# Tuning a minibinder's interface with a Pseudomonas LprI family protein

Target, a lysozyme inhibitor LprI family protein from Pseudomonas: MRSLLFLLMSFNFVGYTYGADKCDSVITQTQMNECSALSYREADTQLNTIYKSIMGDLKVQTEMAKHLKAAQKIWIIFRDAECKFVADRSAGGSIQPMVISACLDRLTRARTEQLKSYTRCKEGDVSCPLP

Starting binder, a 91-residue minibinder: NKEEAKKKFKEIGEKLLEIVREVSGSEQFVKAVREEMEEAIRKGQPEPTVETFHGVLYKAMFKMLKQGIIPFTQEQADRLFERLEELAKKQ

Predicted starting complex, target first:
């Protein structure tokens, strides 16, 4: 049973390891827009992973969890509005989806690092929000 | 034959860098394109084809956009790819 599961995982891994760089074969704007959106979705997944982890750590500290949830909701609104503004000079152009995706990617990865920094608190640092 | 393909990739690549400089006026964009060309060489992918250089150009554009830098308009992007197609026809 473990050997059979291992073989199935090997087929999946071959597919992933054979693909070197996600954008290596891009030759059209449509393909690049899709690749850019994929890069943003990967950044969003990383953010959601760290956010859920922190919310789990805060489950008995309900006021801190409430404040982080509110901050995250407001941050999502900010991210979306900022990236619409950043993309205004590309309005009507076929590159605009790539410009939006790149902005979302950048802001989302920055937020991820900000949240990760909360998990690296040294013991006794009262300025750090997590225990 | 592999060495000849790599040599031709570098030769065409230098002409592409001049096109990027002319159209964008951005040395930062030129640097980003050069970095992607060097990466293609490191990965053993230096085929001197229009498809490879499309990928180089798109990856450089996205890299700059992720840094919050927009060194081109839609019109300049269109012109870059037109100039690249013209360059490829001369080969």
């Amino acid at each position: 049973m473990r050997s059979l599961l291992f073989l199935l995982m090997s087929f999946n891994f071959v597919g992933y390891t054979y693909g070197a760089d996600k954008c290596d074969s891009v030759i059209t704007q449509t393909q690049m827009n899709e690749c850019s959106a994929l890069s943003y979705r990967e950044a969003d997944t990383q953010l959601n992973t760290i956010y859920k982890s922190i919310m789990g750590d805060l489950k008995v500290q309900t006021e801190m969890a409430k404040h982080l949830k509110a901050a995250q909701k407001i941050w999502i609104i900010f991210r979306d509005a900022e990236c619409k503004f950043v993309a205004d000079r590309s309005a009507g152009g076929s590159i605009q989806p790539m410009v939006i995706s790149a902005c979302l990617d950048r802001l989302t990865r920055a937020r991820t690092e900000q949240l990760k920094s909360y998990t690296r608190c040294k013991e006794g640092d009262v300025s750090c929000p997590l225990p | 034959n592999k060495e000849e393909a790599k040599k031709k990739f570098k030769e065409i690549g230098e002409k592409l860098l001049e096109i990027v400089r002319e159209v964008s006026g951005s040395e930062q964009f030129v640097k980003a394109v050069r970095e992607e060309m060097e990466e293609a060489i490191r990965k053993g992918q230096p085929e001197p084809t229009v498809e490879t250089f499309h990928g180089v150009l798109y990856k450089a554009m996205f890299k700059m956009l992720k840094q919050g830098i927009i060194p081109f308009t839609q019109e300049q992007a269109d012109r870059l790819f037109e100039r690249l197609e013209e360059l490829a026809k001369k080969q």

The site on the target runs from Asp24 and the Val26–Thr28 loop, across a helical face bearing Met32, Met98 and Ala102, to Gly93, Ser94 and Ile95. The binder covers it mainly with helix 3, joined by the following loop and helix 4. Every structure and binding effect described here is computed, not measured.

Each candidate makes one change to the current lead, which at first is the starting binder.

## Helix 3 and the loop before it

The first candidate, K59E, reverses the charge of binder Lys59, which lies against target Asp24 and forms a salt bridge with it. The change is predicted to impair binding. Glu59 makes no lasting contact, and binder His54 loses its hydrogen bond to the backbone of target Ile27. A carboxylate facing Asp24 probably turns attraction into repulsion.

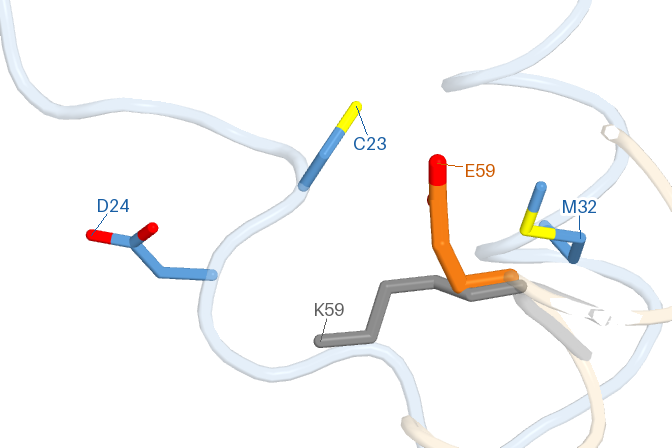
K59E near target Cys23, Asp24 and Met32, with the old side chain in gray, the new one in orange and target residues in blue. Dashes in these pictures mark polar contacts in a single prediction; only those that persist from model to model count as bonds in the text.

M61F puts an aromatic ring in place of binder Met61, which rests on target Met98. This candidate comes out behind in the prediction. Phe61 touches both Met98 and Met32, but binder Lys66 leaves target Ala102 and ends up near the like charge of Arg109. The rigid ring may shift the helix enough to outweigh the added contact.

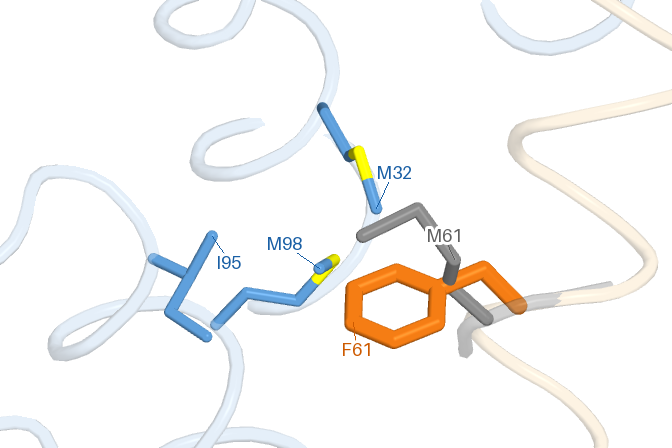
M61F beside target Met32, Ile95 and Met98.

In the loop before helix 3, binder Gln45 only grazes target Asp24. With Q45R, predicted binding is essentially unchanged, and the lead stays. Arg45 finds no steady partner despite its complementary charge. Binder Tyr58 trades contacts with target Thr28 and Gln29 for Cys35 and Ser36, and binder Gly55 loses its backbone hydrogen bond to target Val26, apparently at no net cost.

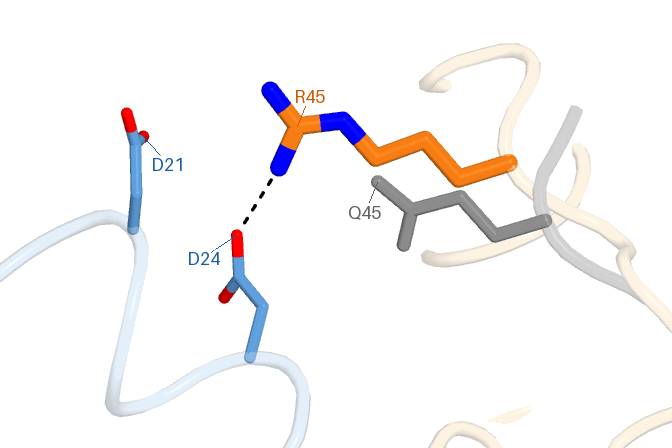
Q45R with target Asp21 and Asp24.

## The two ends of helix 3 and neighboring helix 2

K66W replaces binder Lys66, which sits late in helix 3 against target Ala102. The candidate is predicted to bind more weakly. Trp66 reaches target Tyr16, Asp105 and Arg109 and hydrogen-bonds to Asp105, but no longer touches Ala102. Binder Phe62 loses target Ser39, and the Gly55 backbone bond disappears. The large ring may gain its contacts by unsettling the helix.

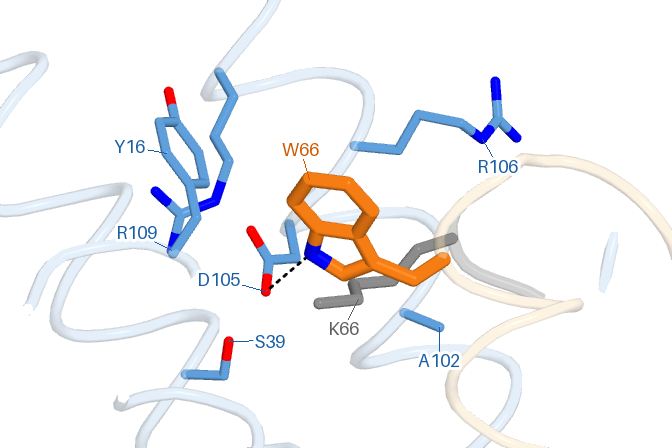
K66W among target Tyr16, Ser39, Ala102, Asp105, Arg106 and Arg109.

On helix 2, binder Lys43 brushes target Asp24, and K43E makes it acidic. The prediction is level with the current lead, which is kept. Glu43 has no persistent target contact. Unlike position 59, this one probably has room to turn an unsuitable charge toward solvent.

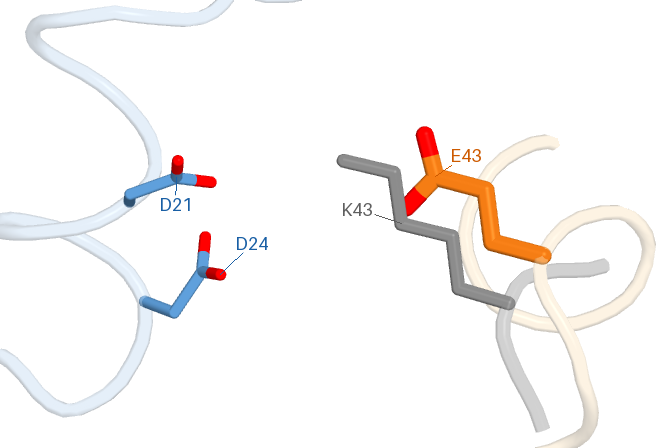
K43E near target Asp21 and Asp24.

K66F tries a smaller ring in place of binder Lys66 and its contact with target Ala102. It is expected to hurt. Phe66 meets target Tyr18, Asp105, Arg106 and Arg109, while the losses match those with tryptophan: Ala102, the Phe62 contact with Ser39, and the Gly55 bond. Both rings seem to suit the surface beyond Ala102 better than the spot over it.

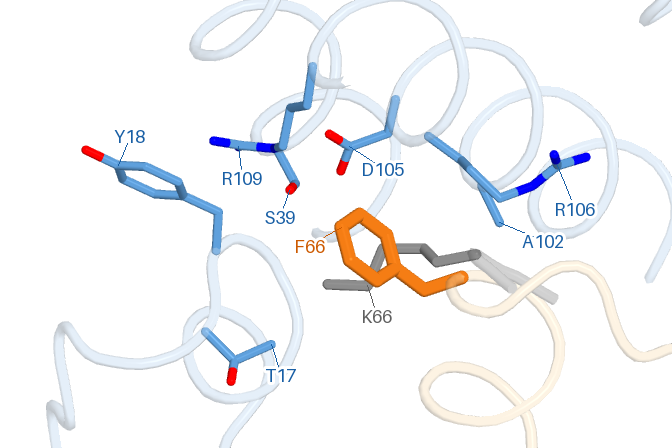
K66F among target Thr17, Tyr18, Ser39, Ala102, Asp105, Arg106 and Arg109.

Binder Leu65 nestles against target Met98 and Val99, and L65I moves its branch point closer to the backbone. This is predicted to impair binding. Ile65 touches Val99 and Ala102 but misses Met98. Binder Lys66 gains a salt bridge to target Asp105 while nearing Arg109, and the Lys59 salt bridge, the Gly55 bond and binder Gln74's bond to the target Ser94 backbone are lost. Such scattered effects suggest that the whole binder sits differently.

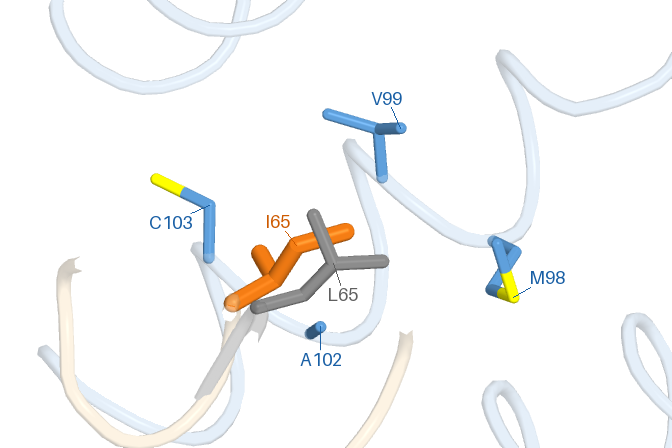
L65I against target Met98, Val99, Ala102 and Cys103.

K43S shortens binder Lys43, with its faint contact to target Asp24, to a small polar residue. The candidate ties in the prediction and is not adopted. Ser43 stays clear of the target, while binder Leu65 picks up target Ala102. With positive, negative and neutral residues faring alike, position 43 appears to contribute little in this lead.

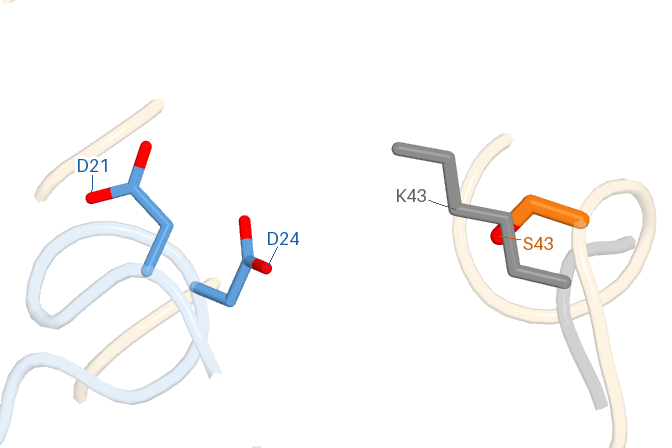
K43S near target Asp21 and Asp24.

## Helix 4 and the target's Gly93–Ile95 stretch

Binder Gln74 lies against target Gly93 and Ile95, hydrogen-bonding to the backbone of Ser94 and Ile95 and to the Ser94 side chain. Q74L swaps it for a hydrophobic residue of similar size. The candidate is predicted to bind far more weakly. Leu74 retains only the Ile95 contact. Exposed backbone needs polar partners, and the likely problem is that leucine cannot offer what the glutamine amide does.

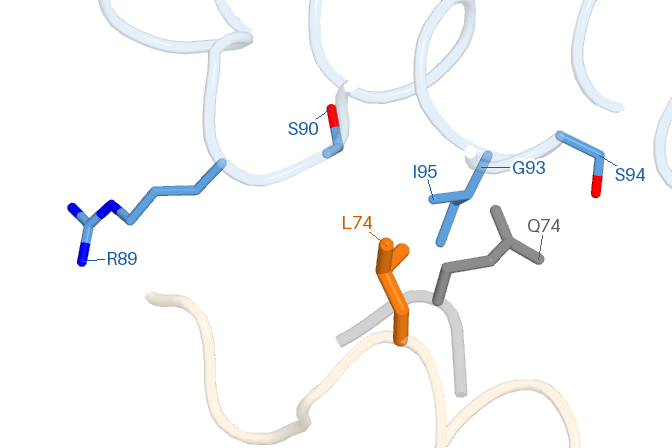
Q74L beside target Arg89, Ser90, Gly93, Ser94 and Ile95.

A turn further along, binder Ala77 just reaches target Ile95. A77L enlarges it and comes out behind in the prediction. Leu77 does settle against Ile95, and binder Leu65 adds target Ala102, but the Gly55 bond is lost. The contacts give no clear explanation; leucine may be too long for the gap.

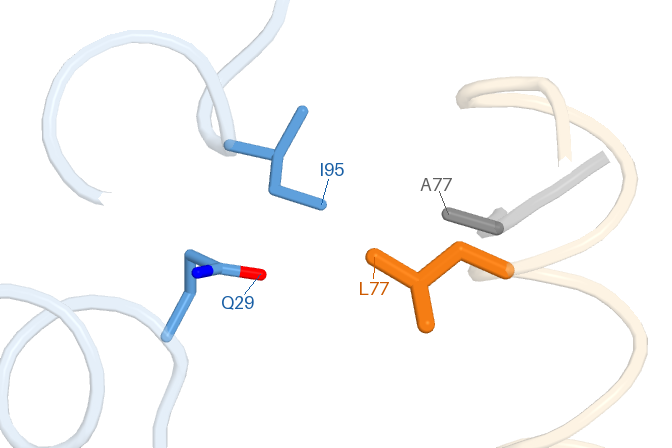
A77L with target Gln29 and Ile95.

## Helix 3 across the target's helical face

K66M exchanges binder Lys66, lying over target Ala102, for an uncharged chain of similar length. The change is predicted to improve binding, and this candidate becomes the current lead. Met66 keeps Ala102 and adds Asp105, and binder Leu65 also reaches Ala102. Methionine plausibly supplies a flexible nonpolar surface without bringing positive charge near target Arg106 and Arg109. The Gly55 bond and the Lys59 salt bridge both go, so neither seems essential, and losing them is unlikely to explain the earlier setbacks alone.

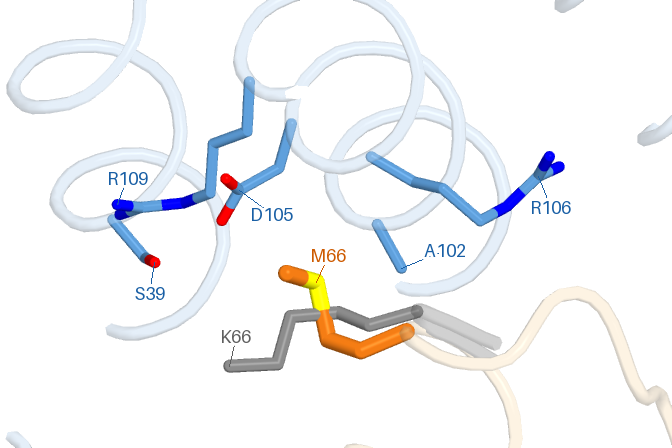
K66M among target Ser39, Ala102, Asp105, Arg106 and Arg109.

L65I is now made alongside Met66, where binder Leu65 spans target Met98, Val99 and Ala102. The candidate falls far behind in the prediction. Ile65 again misses Met98, although its backbone hydrogen-bonds to target Arg106 and binder Met66 touches that arginine too. The same loss in both settings suggests that leucine's reach toward Met98 matters more than hydrophobicity alone.

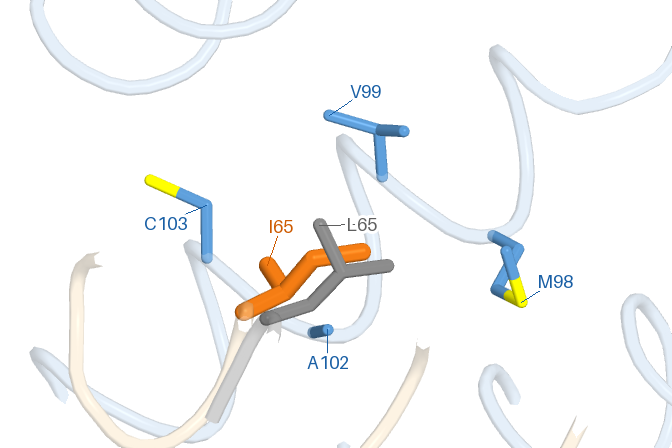
L65I in the Met66 lead, with target Met98, Val99, Ala102 and Cys103.

Binder Tyr58 spreads over target Val26, Ile27, Thr28, Gln29 and Met32 and hydrogen-bonds to the Gln29 backbone. Y58E substitutes a shorter, charged side chain and is predicted to impair binding severely. The binder can no longer be placed reliably on the target, so new contacts cannot be described. The ring is probably an anchor whose broad surface glutamate cannot replace.

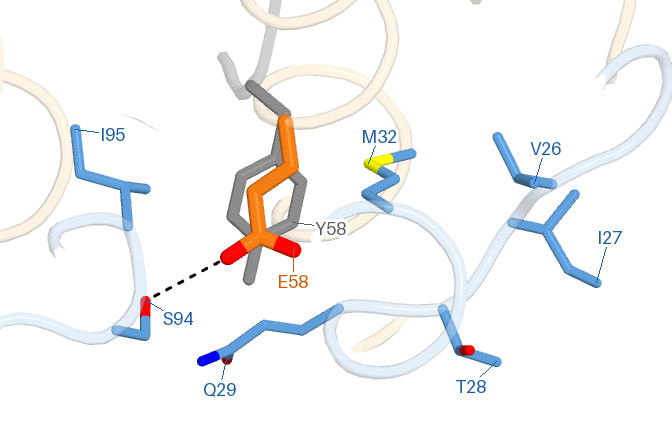
Y58E with target Val26, Ile27, Thr28, Gln29, Met32, Ser94 and Ile95.

## Around target Ile95 and Ala102

A77V adds two methyl groups to binder Ala77, which has only a marginal contact with target Ile95. It is predicted to bind more tightly and takes over as the current lead, carrying Met66 with it. Val77 rests on Ile95, with no other contacts gained or lost. Valine seems to fill a gap that alanine leaves open and leucine overfills, though leucine was tried in the earlier lead.

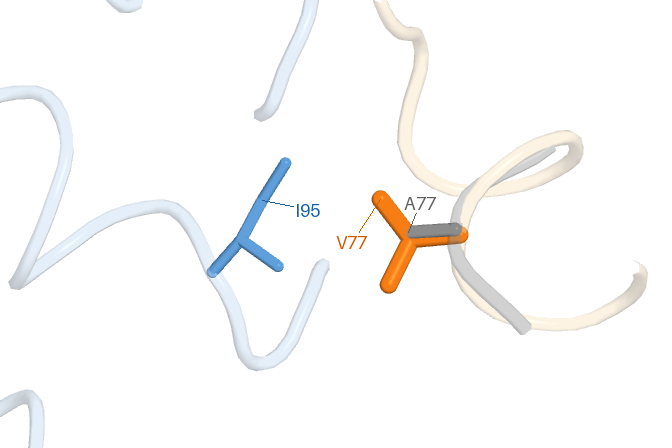
A77V next to target Ile95.

Binder Phe72, in the loop before helix 4, also leans on target Ile95. F72L replaces its ring with a branched aliphatic chain and is expected to hurt. Leu72 hardly reaches Ile95, so this position probably needs the length and breadth of the ring.

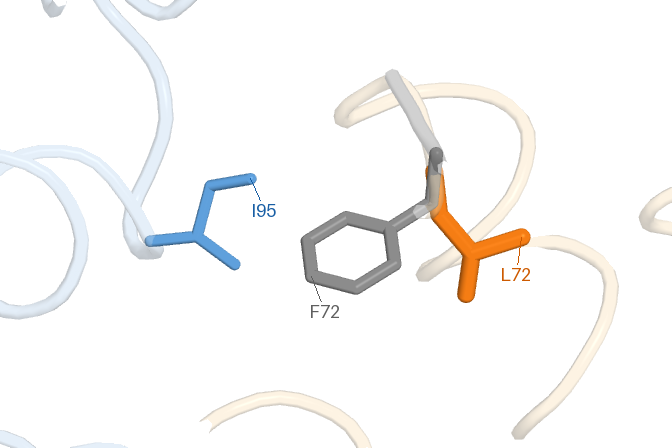
F72L next to target Ile95.

M66K restores the starting residue at binder Met66, which touches target Ala102 and Asp105. The candidate is predicted to bind more weakly. Lys66 touches the same two residues, and binder Phe62 even regains target Ser39. The contacts do not account for the drop, which points to chemistry: a charge may be costly to bury here, close to the target's arginines.

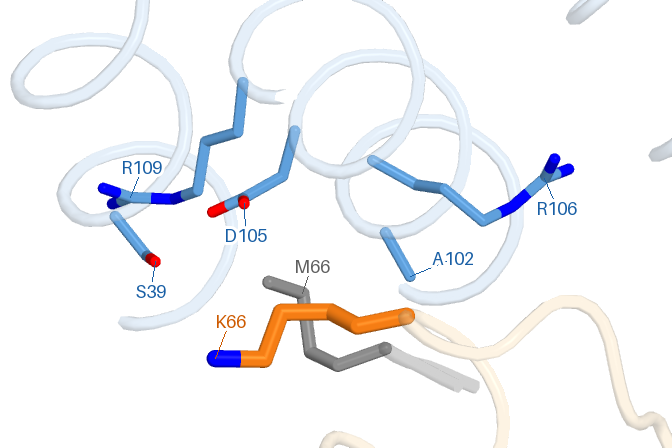
M66K among target Ser39, Ala102, Asp105, Arg106 and Arg109.

Binder Gln76, on helix 4, has no regular contact with the target. Q76L makes it hydrophobic and leaves predicted binding about where it was, so the lead is retained. Leu76 also stays out of contact, and its nonpolar surface presumably has nothing on the target to cover.

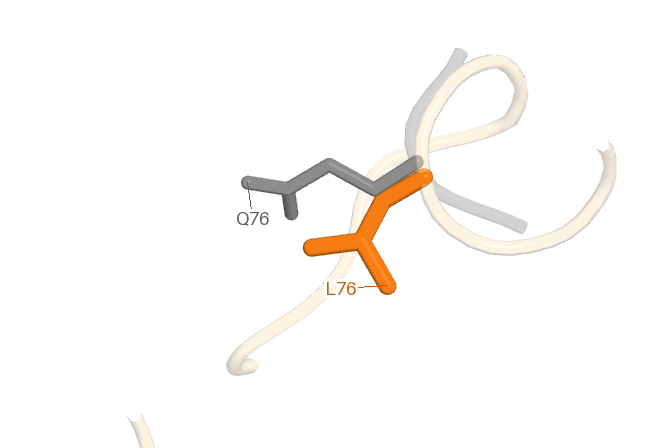
Q76L, with no target residue close enough to be drawn.

## The resulting interface

The best design overall carries K66M and A77V: NKEEAKKKFKEIGEKLLEIVREVSGSEQFVKAVREEMEEAIRKGQPEPTVETFHGVLYKAMFKMLMQGIIPFTQEQVDRLFERLEELAKKQ

It comes out far ahead of the starting binder in the prediction, and its interface is modelled with confidence.

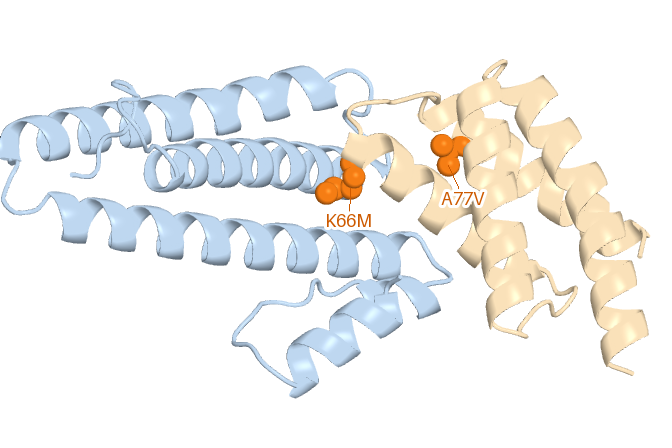
The whole final complex, with the target in pale blue, the binder in pale orange and the side chains that differ from the start as orange spheres.

The predictions favor two anchors: the ring of binder Tyr58 across target Val26 to Gln29 and Met32, and the amide of binder Gln74 against the backbone of target Ser94 and Ile95. Glutamate at 58 and leucine at 74 each carry a large predicted cost. Binder Glu51 and His54, which flank target Ile27, and Phe62, on target Met32, Ser36 and Ala102, also belong to the interface but were never varied.

Between and beside the anchors, the predictions favor nonpolar side chains of the right shape. Binder position 65 suits leucine over isoleucine for reaching target Met98, and position 66 suits flexible, uncharged methionine over target Ala102. Target Ile95 is best served by phenylalanine at binder position 72 and compact valine at 77.

The predictions argue against aromatic rings at binder positions 61 and 66, lysine at 66, leucine at 72 or 77, and an acid at 59 facing target Asp24. The changes tried at binder positions 43, 45 and 76 make little predicted difference, although Lys43 forms a salt bridge with target Asp24 in the final model. On this target, added contacts are expected to help when the side chain fits the space available.